# Reshaping a minibinder against a Xenorhabdus carrier domain-containing protein

Target sequence: MNKYISVVCEELSAILFIEKNGIDEKSSLINELGADSLDVIDLSFNLSKKLKITMPTKSVFAHANDILPESCLARLLDGDILTHEGKGLLIHSCYRYTEEQLNAINTLGDVFGETNVHNWASLCQAVCESNGKSADEVIIGEIEKYCSGILAKS

Starting minibinder: SEEEEEEREFAREFLRRFLALILKHAKEDPDVDLEEVERVIARNEEKLRGEVTVEDVEEAIRDLRKVMSERARGSLGMFRELLEYIREEMRRRR

Predicted complex (target, then binder):
């Protein structure tokens, strides 16, 4: 078992008062486990403290909106609707969204609802292994790498 | 209106729970001036005596980001996006 998955499950069990063996890596926090925004923030505080990392200050697409030129951003999003390339950003991000999850993700709002234990564990692992980068630095670097890649192929 | 009343009920409950959550984590954080955090919490708790708005919640988040540790600022930064997501989901359920 990935230790980051175990840590996320342990913290969620404590926050939501559910048995740890009732939580698996595909369990979405909000849509399936019933977490609300304060539960997610409680998790974020606990993970930050336990793993000694910083957590993201913005979502992937909020960071993308801040750092990308309009022409690149327009390839990822049509309003709040994710394009094919926008979904590709999620797959290649440190959150490691899967194609299975993307079947239920069409809008930016869907991203929050469908974010699961595997996604949080993947973020934590990437930041811990980043040799001292903050979560924002990891996410920003991945957005830049992904967008350079899609522009090189067009 | 019913939508406005729901929003105020959400904001009051959110503010109460948020301040309690921040205090919990501030007590466990060695990098925080707990006395300063407690003063900011107390100032924002006064808002619970009256009508609470979403703006009051946003102000509380901004105030506490200033006095919490660098590690906590990440978690508090995401609050705004998660708050908007939950408010939108509340509206869709109707």
């Amino acid at each position: 078992m990935n230790k980051y998955i175990s840590v996320v499950c342990e913290e969620l069990s404590a926050i939501l008062f559910i048995e740890k063996n009732g939580i698996d890596e595909k369990s979405s926090l909000i849509n399936e486990l019933g977490a609300d925004s304060l539960d997610v923030i409680d998790l974020s505080f606990n993970l930050s403290k336990k793993l000694k990392i910083t957590m993201p200050t913005k979502s992937v697409f909020a960071h993308a909106n801040d750092i990308l030129p309009e022409s690149c951003l327009a390839r990822l999003l049509d309003g709040d609707i994710l394009t094919h390339e926008g979904k590709g950003l999620l797959i290649h991000s440190c959150y490691r969204y899967t194609e299975e999850q993307l079947n239920a993700i069409n809008t930016l709002g869907d991203v929050f609802g469908e974010t699961n234990v595997h996604n949080w564990a993947s973020l934590c692992q990437a930041v811990c292994e980043s040799n001292g980068k903050s979560a924002d630095e990891v996410i920003i670097g991945e957005i830049e790498k992904y967008c350079s890649g899609i522009l090189a192929k067009s | 209106s019913e939508e406005e009343e729901e929003e105020r009920e959400f904001a009051r409950e959110f503010l109460r729970r948020f301040l309690a959550l921040i205090l919990k984590h501030a007590k466990e954080d060695p990098d925080v001036d707990l006395e300063e955090v407690e003063r900011v919490i107390a100032r924002n708790e006064e808002k619970l005596r009256g009508e609470v708005t979403v703006e009051d919640v946003e102000e509380a988040i901004r105030d506490l980001r200033k006095v919490m540790s660098e590690r906590a600022r990440g978690s508090l930064g995401m609050f705004r996006e998660l708050l908007e997501y939950i408010r939108e989901e509340m509206r869709r359920r109707r």

The target site centres on a helix bearing Leu38, Ile41, Asp42 and Phe45, with the loop from Lys52 to Ser59 and Phe112 nearby. The binder meets it with helices 1 and 4. All structures and outcomes here are computed, and none has been tested experimentally. Each variant is compared with the working design, the best so far.

## What do p.Gly74Ala and p.Ser75Val do on helix 4?

Prediction: The modelled interaction gets stronger, and this becomes the working design. Valine gives up serine's hydrogen bonding to target Ser44 and Phase45's backbone, but stays against both and reaches Ile41 and Met55, a largely nonpolar patch. Ala74, like glycine, only brushes the target loop, though it may steady the helix. Binder Arg71 also gains a hydrogen bond to target Lys52's backbone. This variant cannot divide the credit between the swaps.

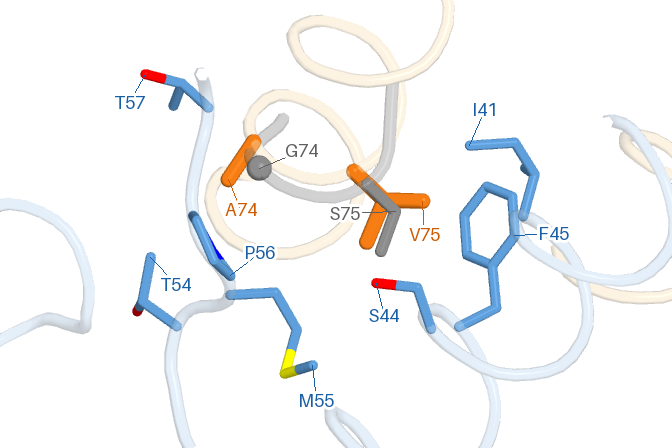
The p.Gly74Ala and p.Ser75Val swaps, with old side chains gray, new ones orange, and target residues including Ile41, Phe45 and Met55 blue. Dashes in these pictures mark polar contacts in a single prediction; the description keeps to bonds found in a majority of the models.

## Does p.Arg12Lys matter on helix 1?

Prediction: The modelled interaction holds steady, and Arg12 stays. Neither side chain makes lasting contact with the target, and the charge is conserved.

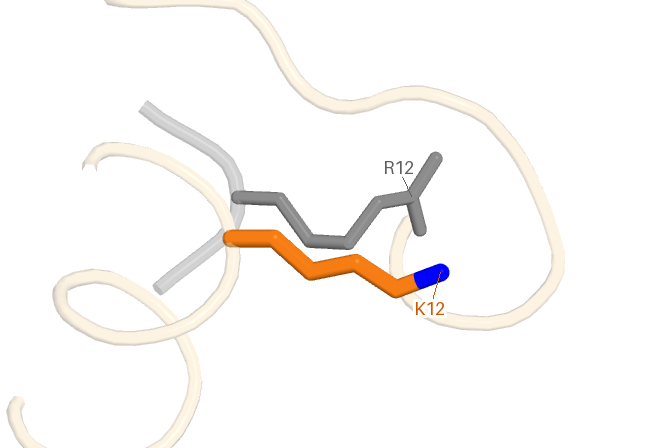
The p.Arg12Lys swap, with no target residue close enough to draw.

## How does p.Arg71Lys fare on helix 4?

Prediction: Modelled strength is about the same, so Arg71 remains. Lysine loses the hydrogen bond to target Lys52's backbone but still lies along Lys52 and Ile53, and adds Thr54. That bond appears dispensable when a long, positive side chain remains.

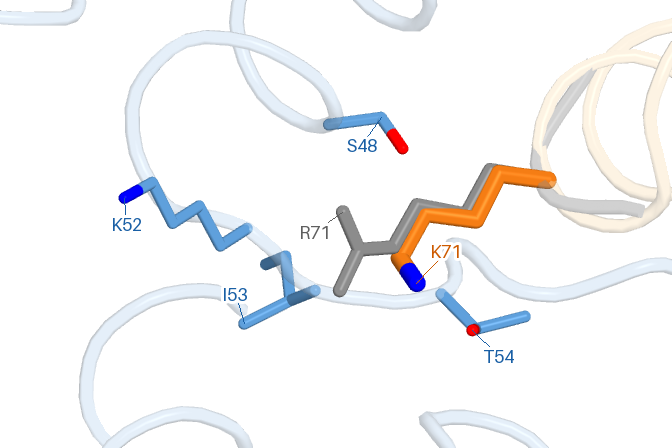
The p.Arg71Lys swap beside target Lys52, Ile53 and Thr54.

## What follows from p.His25Ile with p.Arg71Met?

Prediction: The modelled interaction gets much weaker, and both are dropped. On helix 1, isoleucine keeps histidine's contact with target Phe45 but cannot hydrogen-bond to Asp42. Met71 leaves the target loop and only grazes Ser48. Binder Ile22 and Ala72 also lose Phe45. Either swap, or both, could be responsible.

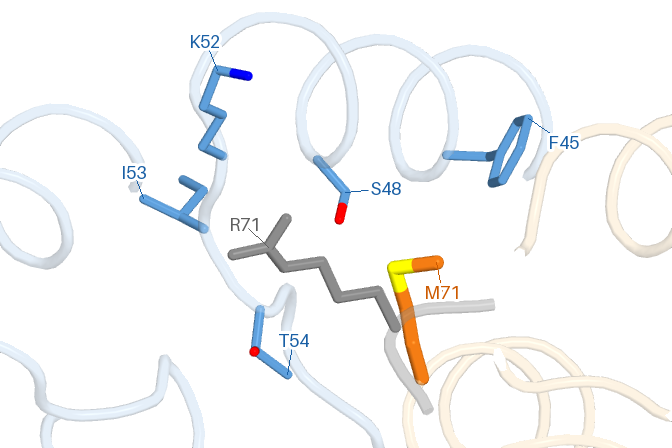
The p.Arg71Met swap near target Ser48, Lys52 and Ile53.

## What is the effect of p.Val75Ala?

Prediction: The modelled interaction weakens, so Val75 stays. Alanine still touches target Ser44 and Phe45 but falls short of Ile41 and Met55, and binder Arg71 loses its hold on target Lys52. This lone swap suggests that valine's nonpolar bulk matters here.

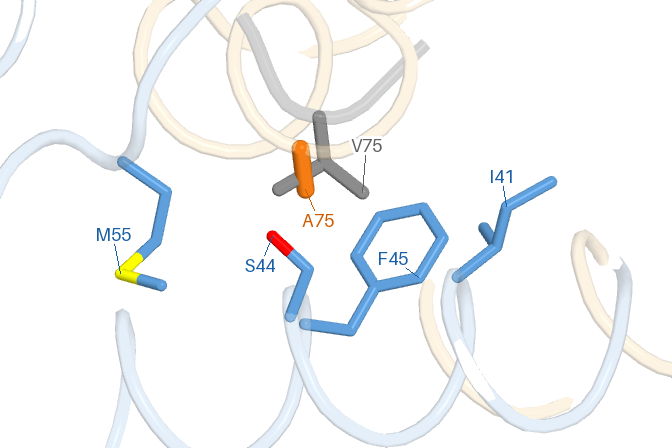
The p.Val75Ala swap among target Ile41, Ser44, Phe45 and Met55.

## How does p.Leu82Met sit on helix 4?

Prediction: Little changes in the modelled interaction, and Leu82 is retained. Methionine keeps target Ser37 and Phe112 while trading Ile41 for Val40. One hydrophobic side chain seems to cover this patch as well as the other.

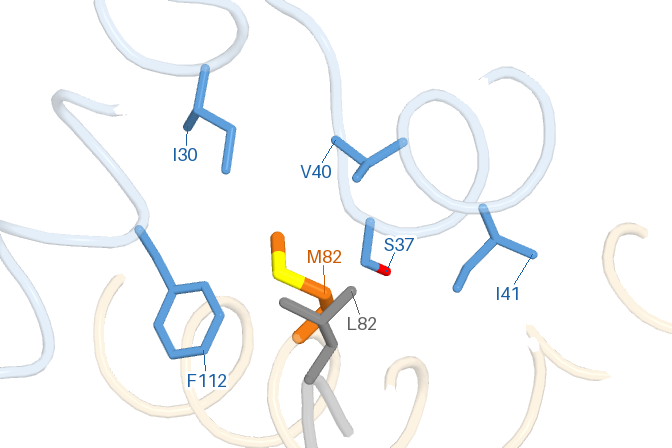
The p.Leu82Met swap near target Ser37, Val40, Ile41 and Phe112.

## What happens with p.Ala72Gly on helix 4?

Prediction: The modelled interaction stays level, and Ala72 remains. Without a methyl group, the position hardly reaches target Phe45. Binder Met68 now meets that ring, which may compensate.

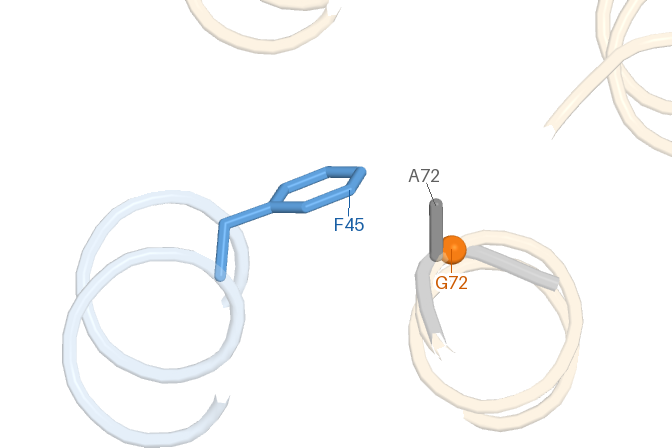
The p.Ala72Gly swap beside target Phe45.

## Where do p.Ala74Gly and p.Tyr85Pro lead?

Prediction: They give a far weaker modelled interaction and are discarded. Gly74, like alanine, only skims the target loop. Further along helix 4, proline loses tyrosine's contacts with target Gly109 and Phe112, and binder Glu81 loses Phe112 too. Proline lacks the backbone NH a helix needs, making it the likelier cause, though the swaps are not separated.

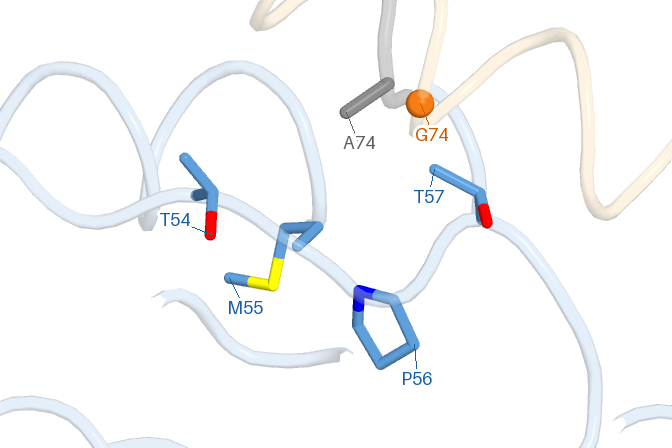
The p.Ala74Gly swap beside target Thr54, Met55, Pro56 and Thr57.

## What do p.Leu21Phe and p.Glu28Leu do on helix 1?

Prediction: The modelled interaction weakens sharply, so neither is kept. Phe21 adds target Leu38 and Phe45 to leucine's contacts with Ile41 and Asp42, but binder Phe18 and Ile22 lose those very partners, perhaps crowded out by the ring. Uncharged Leu28 also forfeits the salt bridge to target Lys49. Each swap's share is unknown.

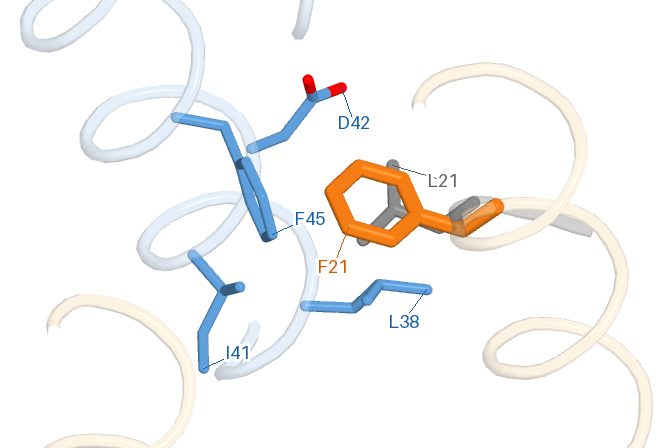
The p.Leu21Phe swap among target Leu38, Ile41, Asp42 and Phe45.

## How do p.Val75Ser and p.Glu81Asp fare on helix 4?

Prediction: The modelled interaction is much weaker, and the working design stands. Ser75 hydrogen-bonds to target Ser44 but loses Ile41 and Met55, as alanine did. The shorter Asp81 keeps the hydrogen bond to target Ser59's backbone, yet loses the one to its side chain and the contact with Phe112. Both losses may contribute.

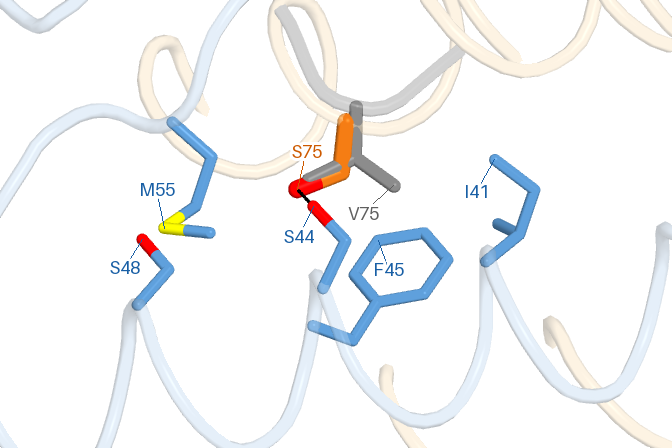
The p.Val75Ser swap near target Ile41, Ser44, Phe45 and Met55.

## What does p.Phe18Ile change on helix 1?

Prediction: Modelled strength barely moves, and Phe18 stays. Isoleucine rests against target Leu38 as phenylalanine does, so a ring seems unnecessary. Binder Ile22 loses target Phe45 at no evident cost.

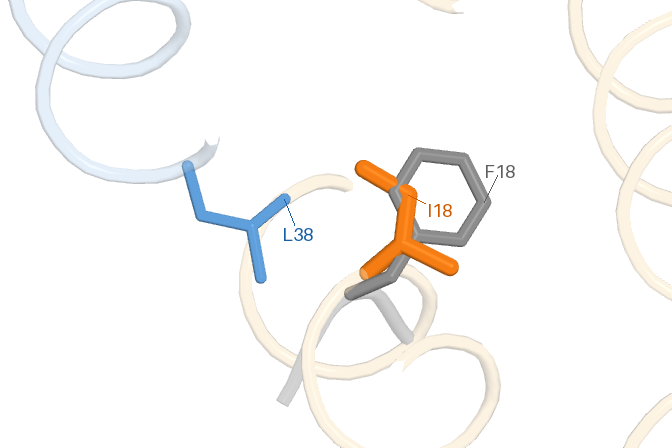
The p.Phe18Ile swap beside target Leu38.

## What comes of p.Met78Asn on helix 4?

Prediction: The modelled interaction is essentially unchanged, so Met78 remains. The shorter, polar asparagine gives up methionine's packing along target Pro56, Thr57 and Lys58, while binder Glu81 and Leu82 lose target Phe112. The hydrogen bond between the backbones of residue 78 and target Thr57 survives, perhaps explaining the tolerance.

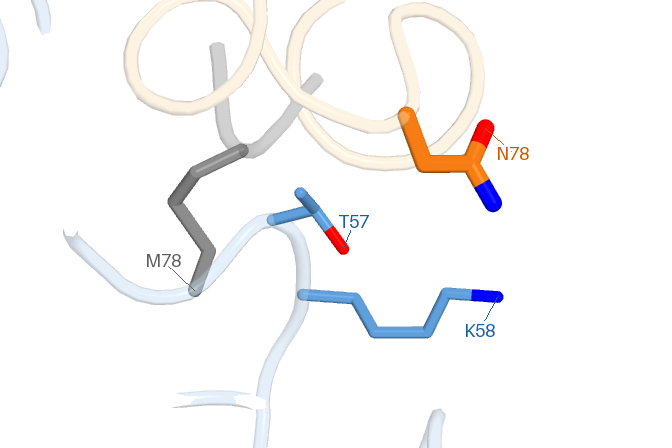
The p.Met78Asn swap near target Thr57 and Lys58, with the old binder laid onto the new pose.

## How does p.Phe14Thr play out on helix 1?

Prediction: The modelled interaction gets stronger, and Thr14 joins the working design. Phenylalanine lies against target Leu38, whereas the smaller threonine scarcely reaches it. Binder Arg17 gains a salt bridge to target Asp39, possibly because removing the ring frees room. That bridge also appears in much weaker variants, so it is an uncertain explanation.

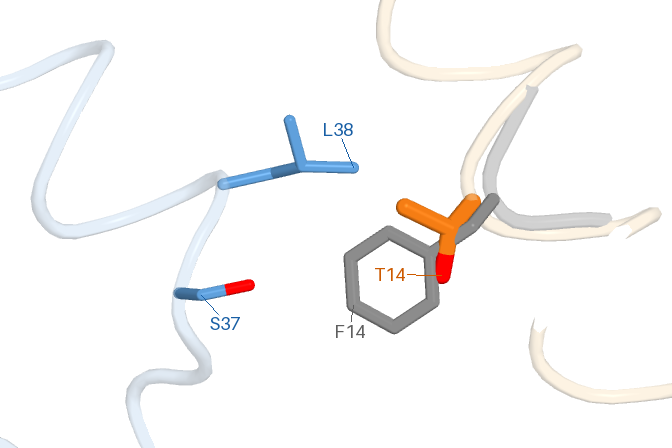
The p.Phe14Thr swap near target Ser37 and Leu38.

## What results from p.Glu28Val with p.Leu82Phe?

Prediction: The pair leaves the modelled interaction about where it was and is not adopted. Val28 loses the salt bridge to target Lys49. Phe82 covers target Ser37, Val40, Ile41 and Phe112 just as leucine does, while binder Val75 loses target Met55. The bridge looks nonessential, although the swaps could offset each other.

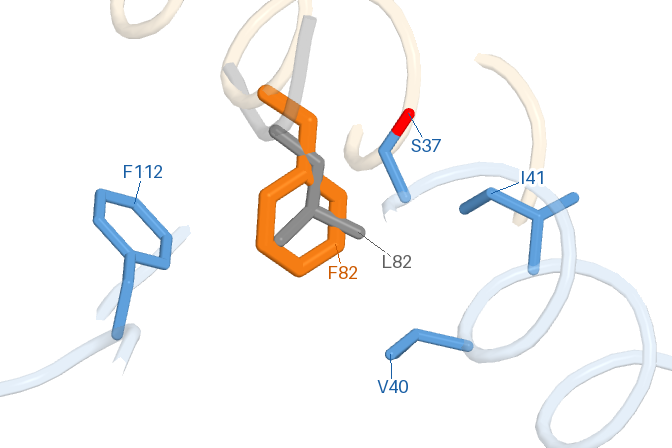
The p.Leu82Phe swap among target Ser37, Val40, Ile41 and Phe112.

## What about p.Arg71Val with p.Glu81Tyr?

Prediction: A much weaker modelled interaction results, and both are set aside. The short Val71 loses target Lys52 and only brushes Ser48, Ile53 and Thr54. Tyr81 turns to target Lys58 and Ala62, abandoning glutamate's hydrogen bonds to Ser59 and its contact with Phe112. Both ends of the target loop lose polar partners, so neither swap can be singled out.

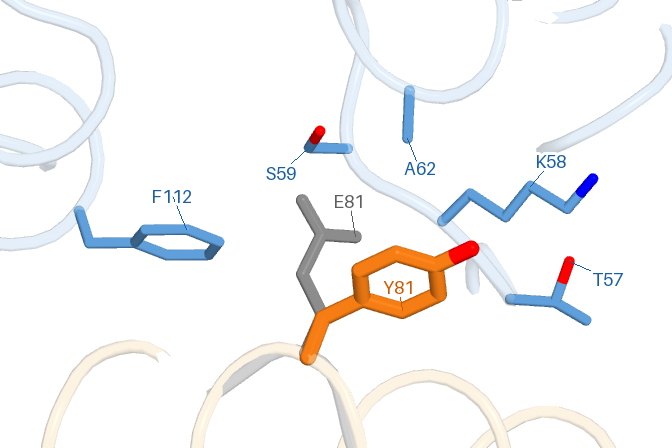
The p.Glu81Tyr swap near target Lys58, Ser59, Ala62 and Phe112.

## How do p.Phe18Gln and p.Arg71Lys combine?

Prediction: Modelled strength is comparable, and the working design stays. Polar Gln18 makes only glancing contact with target Leu38, suggesting that phenylalanine's packing there counts for little. Lys71 follows target Lys52, Ile53 and Thr54 without arginine's hydrogen bond.

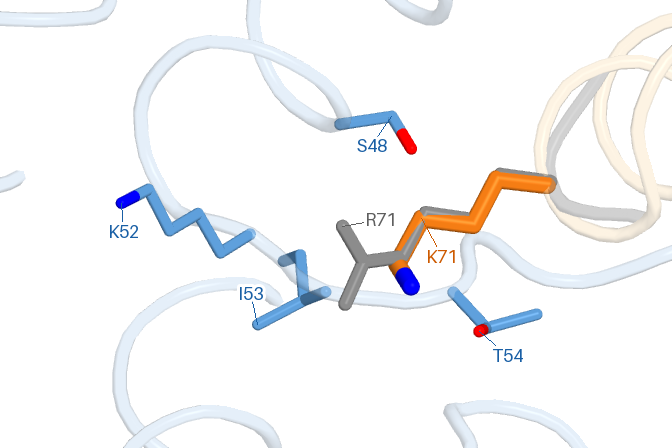
The p.Arg71Lys swap, made alongside p.Phe18Gln, near target Lys52, Ile53 and Thr54.

## What does p.Arg71Lys do alone, with Thr14 in place?

Prediction: The modelled interaction again holds level, and Arg71 is kept. Lysine preserves the contacts with target Lys52, Ile53 and Thr54 while losing the backbone hydrogen bond, so either long, basic residue seems to serve.

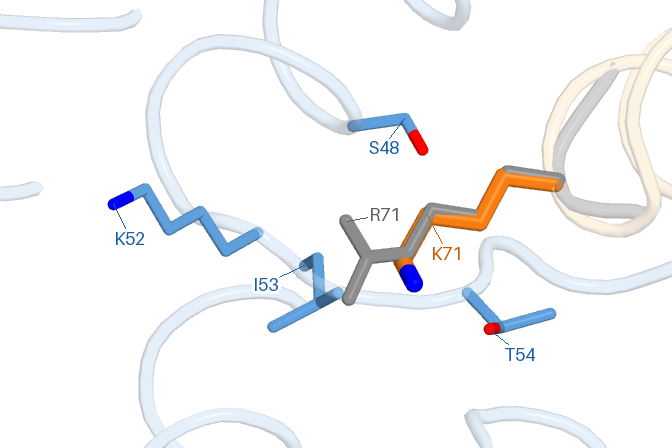
The lone p.Arg71Lys swap near target Ser48, Lys52, Ile53 and Thr54.

## The resulting design

The best design carries p.Phe14Thr, p.Gly74Ala and p.Ser75Val. Its interface is confidently predicted, with a modelled interaction far stronger than at the start.

Final sequence: SEEEEEEREFARETLRRFLALILKHAKEDPDVDLEEVERVIARNEEKLRGEVTVEDVEEAIRDLRKVMSERARAVLGMFRELLEYIREEMRRRR

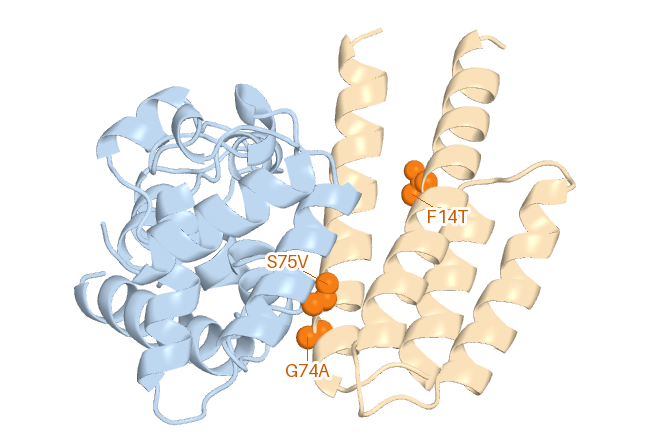
The whole final complex, with the target pale blue, the binder pale orange and side chains that differ from the start as orange spheres.

## What this target wants from a binder

The predictions favor valine at binder position 75, reaching target Ile41, Phe45 and Met55, over alanine and probably serine. They prefer threonine to phenylalanine at 14, beside Arg17 and its salt bridges to target Asp36 and Asp39. Position 71 accepts arginine or lysine along the target loop, and 82 accepts several large hydrophobic residues against target Phe112. Positions 12, 18, 72 and 78 tolerate the swaps tried.

With less certainty, since the evidence comes from paired swaps, the predictions favor keeping binder His25 bonded to target Asp42, Glu81 bonded to Ser59, Leu21 against Ile41, and Tyr85 against Phe112. On the same evidence, they argue against proline at 85, an aromatic ring at 21, aspartate or tyrosine at 81, and nonpolar replacements at 25 or 71.